# Mutating a nanobody against the Arp2/3 complex 34 kDa subunit

The target is the Arp2/3 complex 34 kDa subunit of *Eutreptiella gymnastica*.

Target sequence: MAVPENLIVNLTFNPPELSILGSIKQGTLDKLMEKLQAHLPQATSSSPGQKSVLEFTYSDSPPHWYAKLPSAYCNEELGQSQFMLIIIDALEHGSEVGGSDWKLKASDAHNHDDSKVTYKFFFVQKV

Starting nanobody, numbered sequentially rather than by an antibody scheme: DVQLVESGGGLVQPGGSLRLSCAASGRTSGIIATGWFRQAPGKEREFVVAIFWDGKTVDAVSLEGRFTISRDNAKNTVYLQINSLRPEDTAVYYCASTNVYRRDGYDGEGFYDYWGQGTLVTVSS

Predicted complex (target, then binder):
Amino acid sequence: MAVPENLIVNLTFNPPELSILGSIKQGTLDKLMEKLQAHLPQATSSSPGQKSVLEFTYSDSPPHWYAKLPSAYCNEELGQSQFMLIIIDALEHGSEVGGSDWKLKASDAHNHDDSKVTYKFFFVQKV
Amino acid sequence: DVQLVESGGGLVQPGGSLRLSCAASGRTSGIIATGWFRQAPGKEREFVVAIFWDGKTVDAVSLEGRFTISRDNAKNTVYLQINSLRPEDTAVYYCASTNVYRRDGYDGEGFYDYWGQGTLVTVSS
């Protein structure tokens, strides 16, 4: 019997940063990146004609994916909520693109001393 | 910070098979994609096949499935199996890798940060 894995997403504002700890598959990461990239013009102050390619760097200690979204601030609550919906939707429907469906089980938020807020989303693999 | 060394090239006859190896050393734990490219005499380097961190592979459609990529994580080595070799497969074969993922462009040289020196495959005419 397969043991469900865990996956944690950290989403920090501002500027937007994203960390993913867990076994995300290429198809799921692609869908997430496509939708995040499409959302950036609506939600941030980036120049309209400038193309920024969203990139994730993989690192160890601990193993995780990291992206700092292009130099921009996401100050509107609806824009921040749309980032969250994109993340949740991509992870909960990963099987549509060759990955796992991840079920959101918990969330948390941490206020930092420098006016940043990190939102944590805790997912469990649907096996 | 990553070093790649290709091996396994040589002279083969048409219809034969060959397995190339790409051994990685250095900071290999961050490698998320490894690809193979080739450059025939007088031509631009072209994409052959790549493998990603989750085992998914992509290949150039024009190669008709004759090129298969695989990976041995214990040895930090990626393999290219070439079957049904043809004279037009004569080229220097390069492996390339990266720890930075971009959604598009895996078939372009700019996607990859680290490159090997190449290994020559010659298919006799």

All structures and outcomes here come from computational prediction, and real molecules may bind differently.

## V100L

The binder's V100, in CDR3, rests against target E55. What happens when it grows into leucine?

The design is predicted to bind far worse, and no reliable complex emerges. V100 lies between binder N99 and Y101, whose backbones hydrogen-bond to target Y58 and F56. Valine's branch close to the backbone favors an extended chain, so leucine may support this pairing less well.

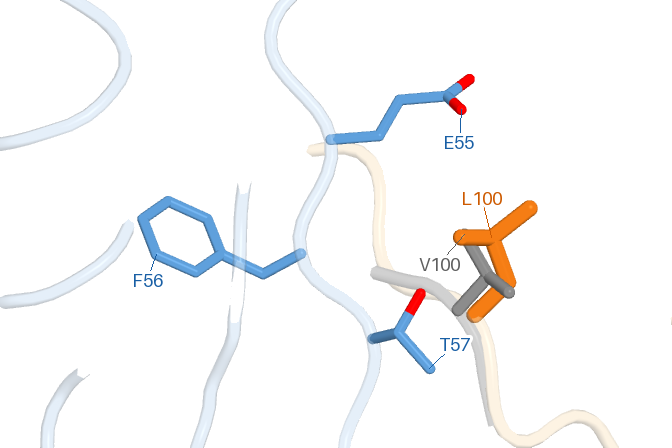
V100L beside target E55, F56 and T57, with the old side chain gray, the new one orange and target residues blue. These views use one predicted model apiece and draw its polar contacts as dashes; the discussion ignores those that don't recur across predictions.

## G30S

In CDR1, the binder's G30 only grazes target Y58. How does a serine fare here?

This design is predicted to bind better and becomes the incumbent. S30 merely brushes target Y58 and D60, but binder N99 gains a further hydrogen bond to the Y58 backbone. The benefit may be indirect, with the less flexible serine steadying the loops.

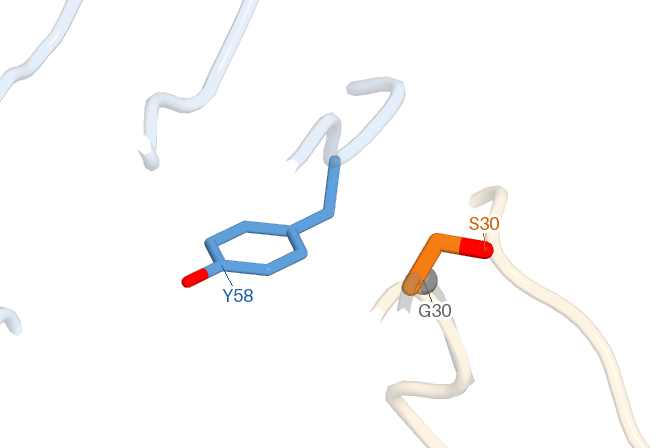
G30S near target Y58.

## F52W/R102G

Binder F52, in CDR2, leans on target Q26, while R102, in CDR3, forms a salt bridge with target E55. What follows from enlarging the first and removing the second side chain?

Predicted binding is much worse, with no dependable placement on the target. Glycine gives up the salt bridge and may loosen CDR3, and tryptophan may crowd Q26. Either could be responsible.

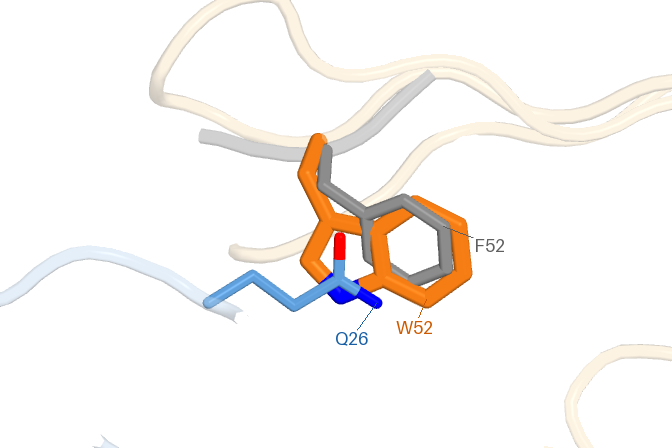
F52W laid onto the earlier design's pose, beside target Q26.

## V100M/R103E

Binder V100 touches target E55, and R103, also in CDR3, lies along the target helix bearing D30, M33 and E34. How do methionine and glutamate do in their places?

The pair is predicted to bind far worse, and its position on the target is uncertain. Glutamate would bring negative charge toward two acidic residues, while methionine lacks valine's branching. Both are plausible liabilities, and this design cannot separate them.

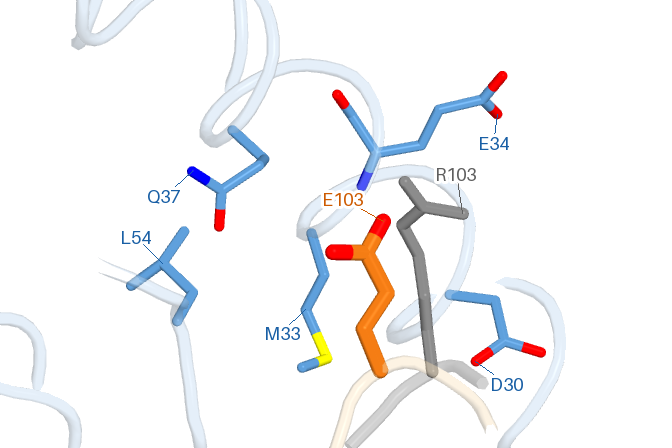
R103E laid onto the earlier design's pose, with target D30, M33, E34, Q37 and L54.

## R103L

Binder R103 carries a positive charge next to target D30, M33 and E34. What does a neutral leucine do there?

It is predicted to bind about as well, so the incumbent keeps arginine. L103 contacts the same residues, which suggests that the hydrocarbon part of the side chain does much of the work against this helix.

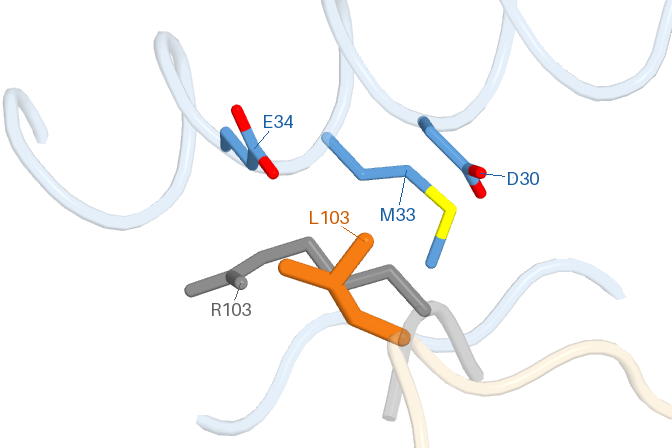
R103L against target D30, M33 and E34.

## Y106L

The binder's Y106 belongs to CDR3 but makes no lasting contact with the target. Does replacing it with leucine matter?

The design is predicted to bind better, and it takes over as the incumbent. L106 also stays clear of the target, yet contacts appear elsewhere. Binder K56 hydrogen-bonds to target Q26, V100 reaches target T57, and R103 forms a salt bridge with target D30. Leucine may let the loops settle differently, though the contacts do not show how.

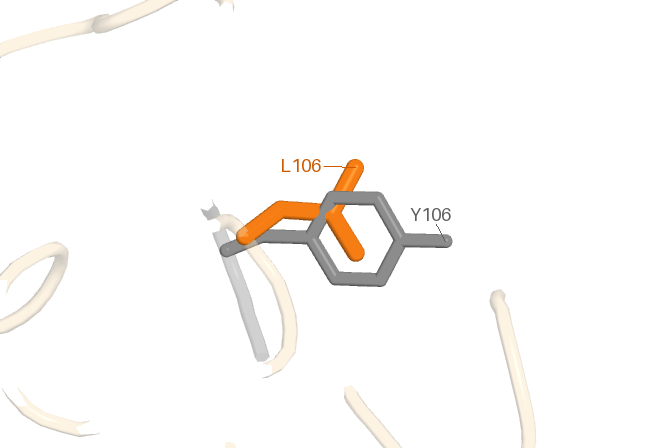
Y106L, with no target residue near enough to be drawn.

## V100P/Y101L

Binder V100 now touches target E55 and T57. Its neighbor Y101 lies against target Q26, L29, D30 and M33, hydrogen-bonds to Q26 and D30, and pairs its backbone with F56. What do proline and leucine make of this stretch?

They are predicted to bind much worse, leaving no credible complex. Leucine lacks tyrosine's broad ring and its hydroxyl, and proline may distort the paired backbone. The loss cannot be assigned to either alone.

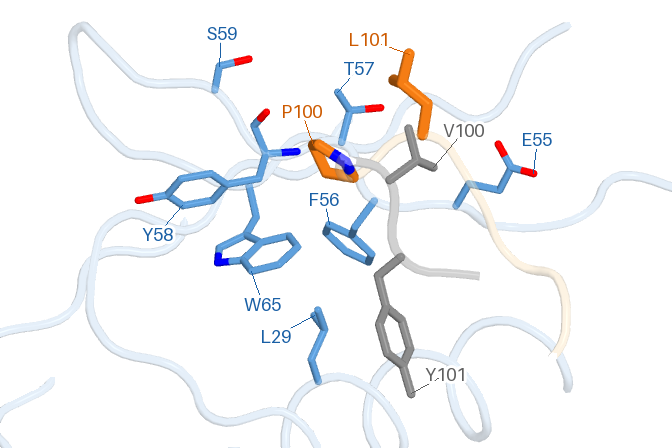
V100P/Y101L laid onto the earlier design's pose, with target L29, E55, F56, T57, Y58 and W65 among the residues drawn.

## Y101P

Binder Y101 links the target's helix, from Q26 to M33, with the backbone of target F56. What if it alone becomes proline?

Far worse binding is predicted, and the nanobody finds no convincing position. Proline cannot reach across the helix as tyrosine does, and it has no backbone NH to donate. The position probably needs tyrosine's side chain, an ordinary backbone, or both.

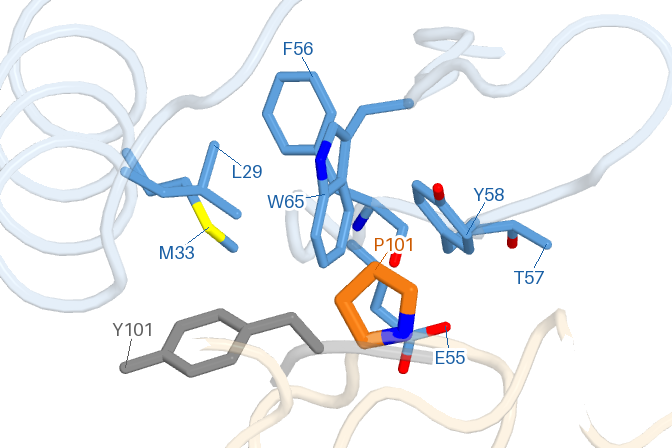
Y101P laid onto the earlier design's pose, near target L29, M33, F56 and Y58.

## N99D

Binder N99 pairs backbone to backbone with target Y58 and makes an additional hydrogen bond to that residue's backbone. How does aspartate, of nearly the same shape, compare?

N99D is predicted to bind worse. The backbone pairing survives, but the additional bond disappears. Asparagine's amide can donate a hydrogen bond and aspartate's carboxylate cannot, which is a likely explanation.

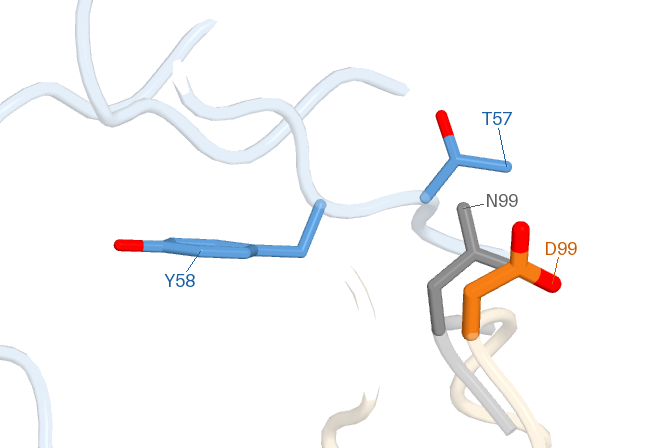
N99D beside target T57 and Y58.

## D54G

In CDR2, binder D54 sits against target K25 and Q26 and hydrogen-bonds to the Q26 backbone. What is the effect of glycine?

The design is predicted to bind far worse. G54 has no persistent contact with the target, and other binder residues let go too. W53 stops resting on K25, K56 loses its hydrogen bond to Q26, and S29 loses its packing against target D60. The acidic side chain appears to moor CDR2 at the start of the target helix.

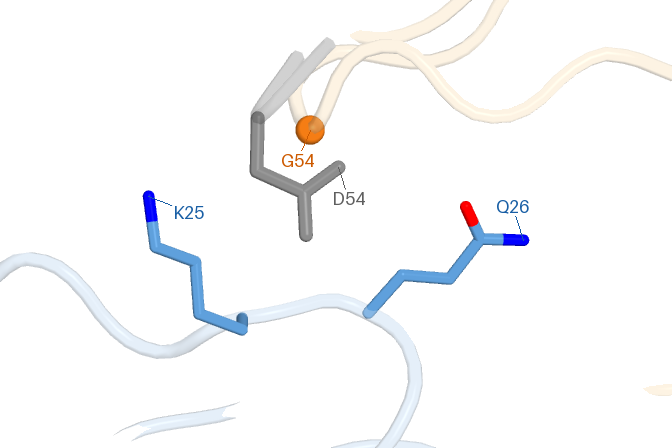
D54G beside target K25 and Q26.

## V100A

Binder V100 covers target E55 and T57. What happens when it shrinks to alanine?

Here too the prediction is for much worse binding, without a trustworthy complex. The larger leucine and the smaller alanine have each fared badly as single mutations. Valine probably supplies both a suitable size and the branching that favors an extended backbone.

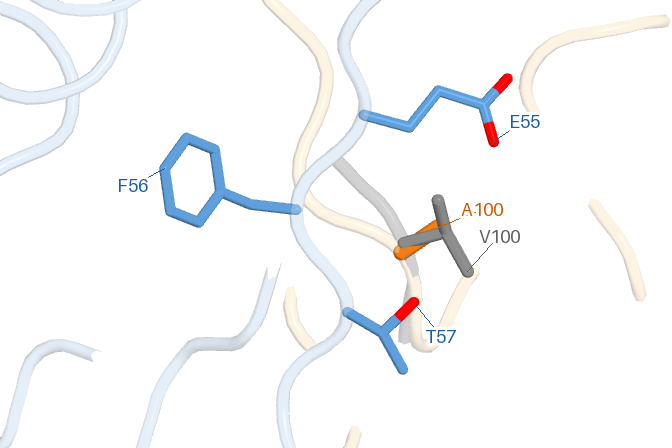
V100A laid onto the earlier design's pose, with target E55, F56 and T57.

## R103K

In the incumbent, binder R103 forms a salt bridge with target D30, hydrogen-bonds to its backbone, and touches M33 and E34. How does lysine, with the same charge, perform?

Lysine is predicted to bind worse. It keeps the salt bridge and the E34 contact, but loses M33 and the bond to the D30 backbone. Since leucine kept M33 and made little difference earlier, covering that methionine may matter more than carrying a charge.

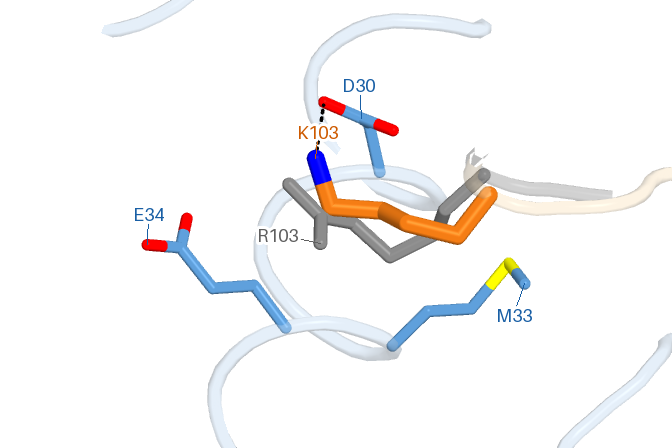
R103K with target D30, M33 and E34.

## F52L/D54E

Binder F52 rests on target Q26, and D54 contacts K25 and Q26 while hydrogen-bonding to the Q26 backbone. What comes of a smaller hydrophobic residue and a longer acid?

Predicted binding is essentially unchanged, and the incumbent stays. L52 and E54 reproduce the old contacts, although binder K56 no longer lies against Q26. Together with D54G, this suggests that an acidic side chain matters more at 54 than its exact length.

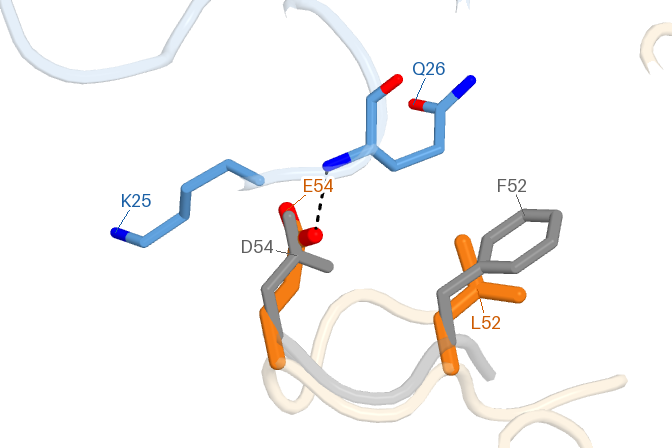
F52L/D54E beside target K25 and Q26.

## S29K/R103L

Binder S29, in CDR1, touches and hydrogen-bonds to target D60. R103 holds target D30 through a salt bridge and a bond to its backbone, and also meets M33 and E34. How do lysine and leucine fare together?

The pair is predicted to bind better and becomes the new incumbent. K29 lies against D60 without the hydrogen bond, placing positive charge near that acid. L103 gives up D30, keeps M33 and E34, and reaches target Q37. R103L was neutral before, but that design lacked Y106L, so the gain cannot be credited to S29K alone.

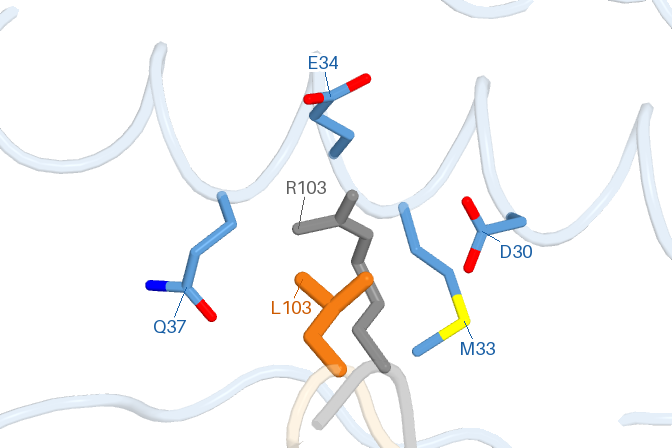
R103L with target D30, M33, E34 and Q37.

## I32F/R102M

Binder I32, in CDR1, nestles against target Y58 and W65, and R102 forms its salt bridge with target E55. What do phenylalanine and methionine bring?

This design is predicted to bind much worse, and no reliable arrangement is found. Phenylalanine may be too bulky beside the target's rings, and methionine cannot form the salt bridge. Both designs that replace R102 fare badly, but each carries a second mutation.

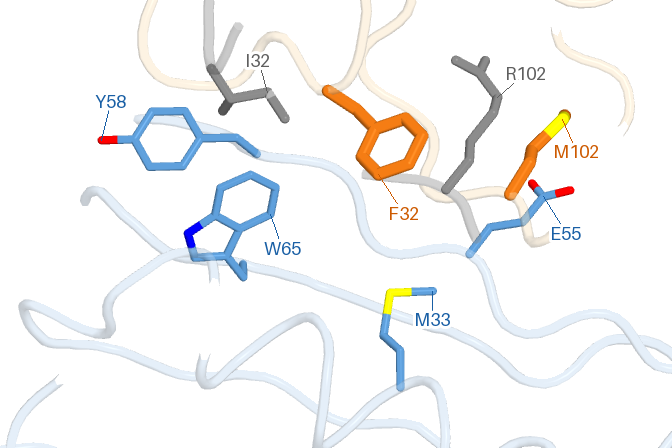
I32F/R102M with target M33, E55, Y58 and W65.

## K29R/K56S

Binder K29 lies against target D60, while K56, in CDR2, touches and hydrogen-bonds to target Q26. What is the result of arginine at 29 and serine at 56?

The design is predicted to bind much as the incumbent does and is not carried forward. R29 keeps the D60 contact, and S56 only skims Q26. The K56 hydrogen bond seems dispensable, unless arginine makes up for its loss.

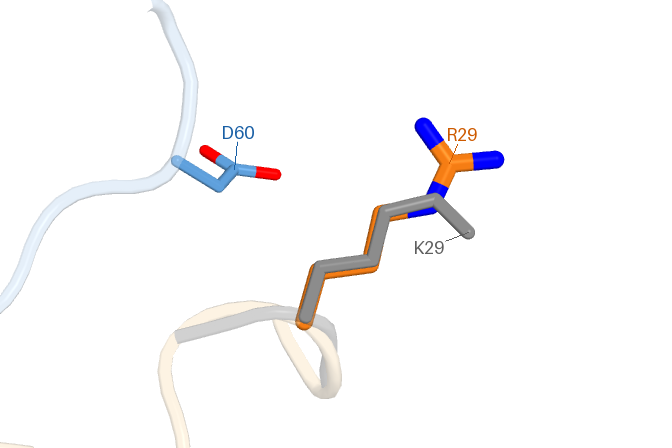
K29R beside target D60.

## F52T/N99L

Binder F52 leans on target Q26, and N99 pairs with the backbone of target Y58. How do threonine and leucine compare?

They are predicted to bind far worse. T52 keeps the Q26 contact and adds a hydrogen bond, but L99 loses the backbone pairing and only brushes target F56, T57 and Y58. Binder S30 gains a bond to the Y58 backbone and I32 meets T57. Meanwhile V100 leaves T57, Y101 stops resting on Q26, and K56 loses its bond to Q26. Disrupted CDR3 pairing is a plausible cause, though neither mutation is tested alone.

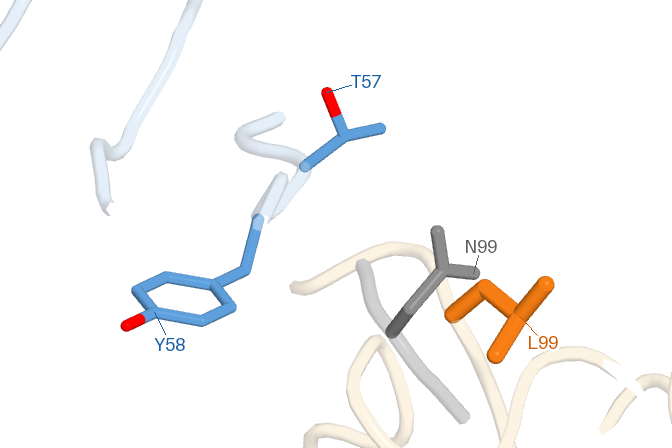
N99L beside target T57 and Y58.

## The resulting design

The best design carries S29K/G30S/R103L/Y106L and is predicted to bind far better than the starting nanobody. Its interface is modelled with confidence and includes a salt bridge from binder R27 to target D60.

Final sequence: DVQLVESGGGLVQPGGSLRLSCAASGRTKSIIATGWFRQAPGKEREFVVAIFWDGKTVDAVSLEGRFTISRDNAKNTVYLQINSLRPEDTAVYYCASTNVYRLDGLDGEGFYDYWGQGTLVTVSS

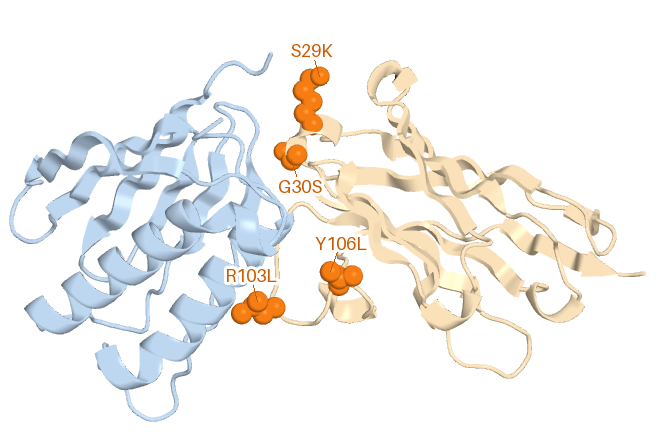
The final complex, with the target pale blue, the binder pale orange and the side chains that differ from the start shown as orange spheres.

## What this target wants

The predictions favor a CDR3 that pairs its backbone with target F56 and Y58. That stretch does best with asparagine at 99, valine at 100 and tyrosine at 101, whose ring and hydroxyl engage the target helix. Arginine at 102 complements target E55, although its contribution is never isolated. At 103, leucine or arginine covers target M33, and lysine is less favored.

In CDR2, the predictions favor an acid at 54 to hold the backbone of target Q26. W53, which is never varied, spans target I24, K25, Q26, L29 and W65. Positions 52 and 56 appear more forgiving. In CDR1, the best design has I32 against target Y58 and W65, and basic residues at 27 and 29 near target D60. Serine at 30 and leucine at 106 are favored despite little or no direct contact.

The clearest mutations to avoid are a larger or smaller replacement for V100, proline at 101, aspartate at 99 and glycine at 54. Removing R102, enlarging I32 or placing an acid at 103 also looks risky, though that evidence comes only from paired mutations.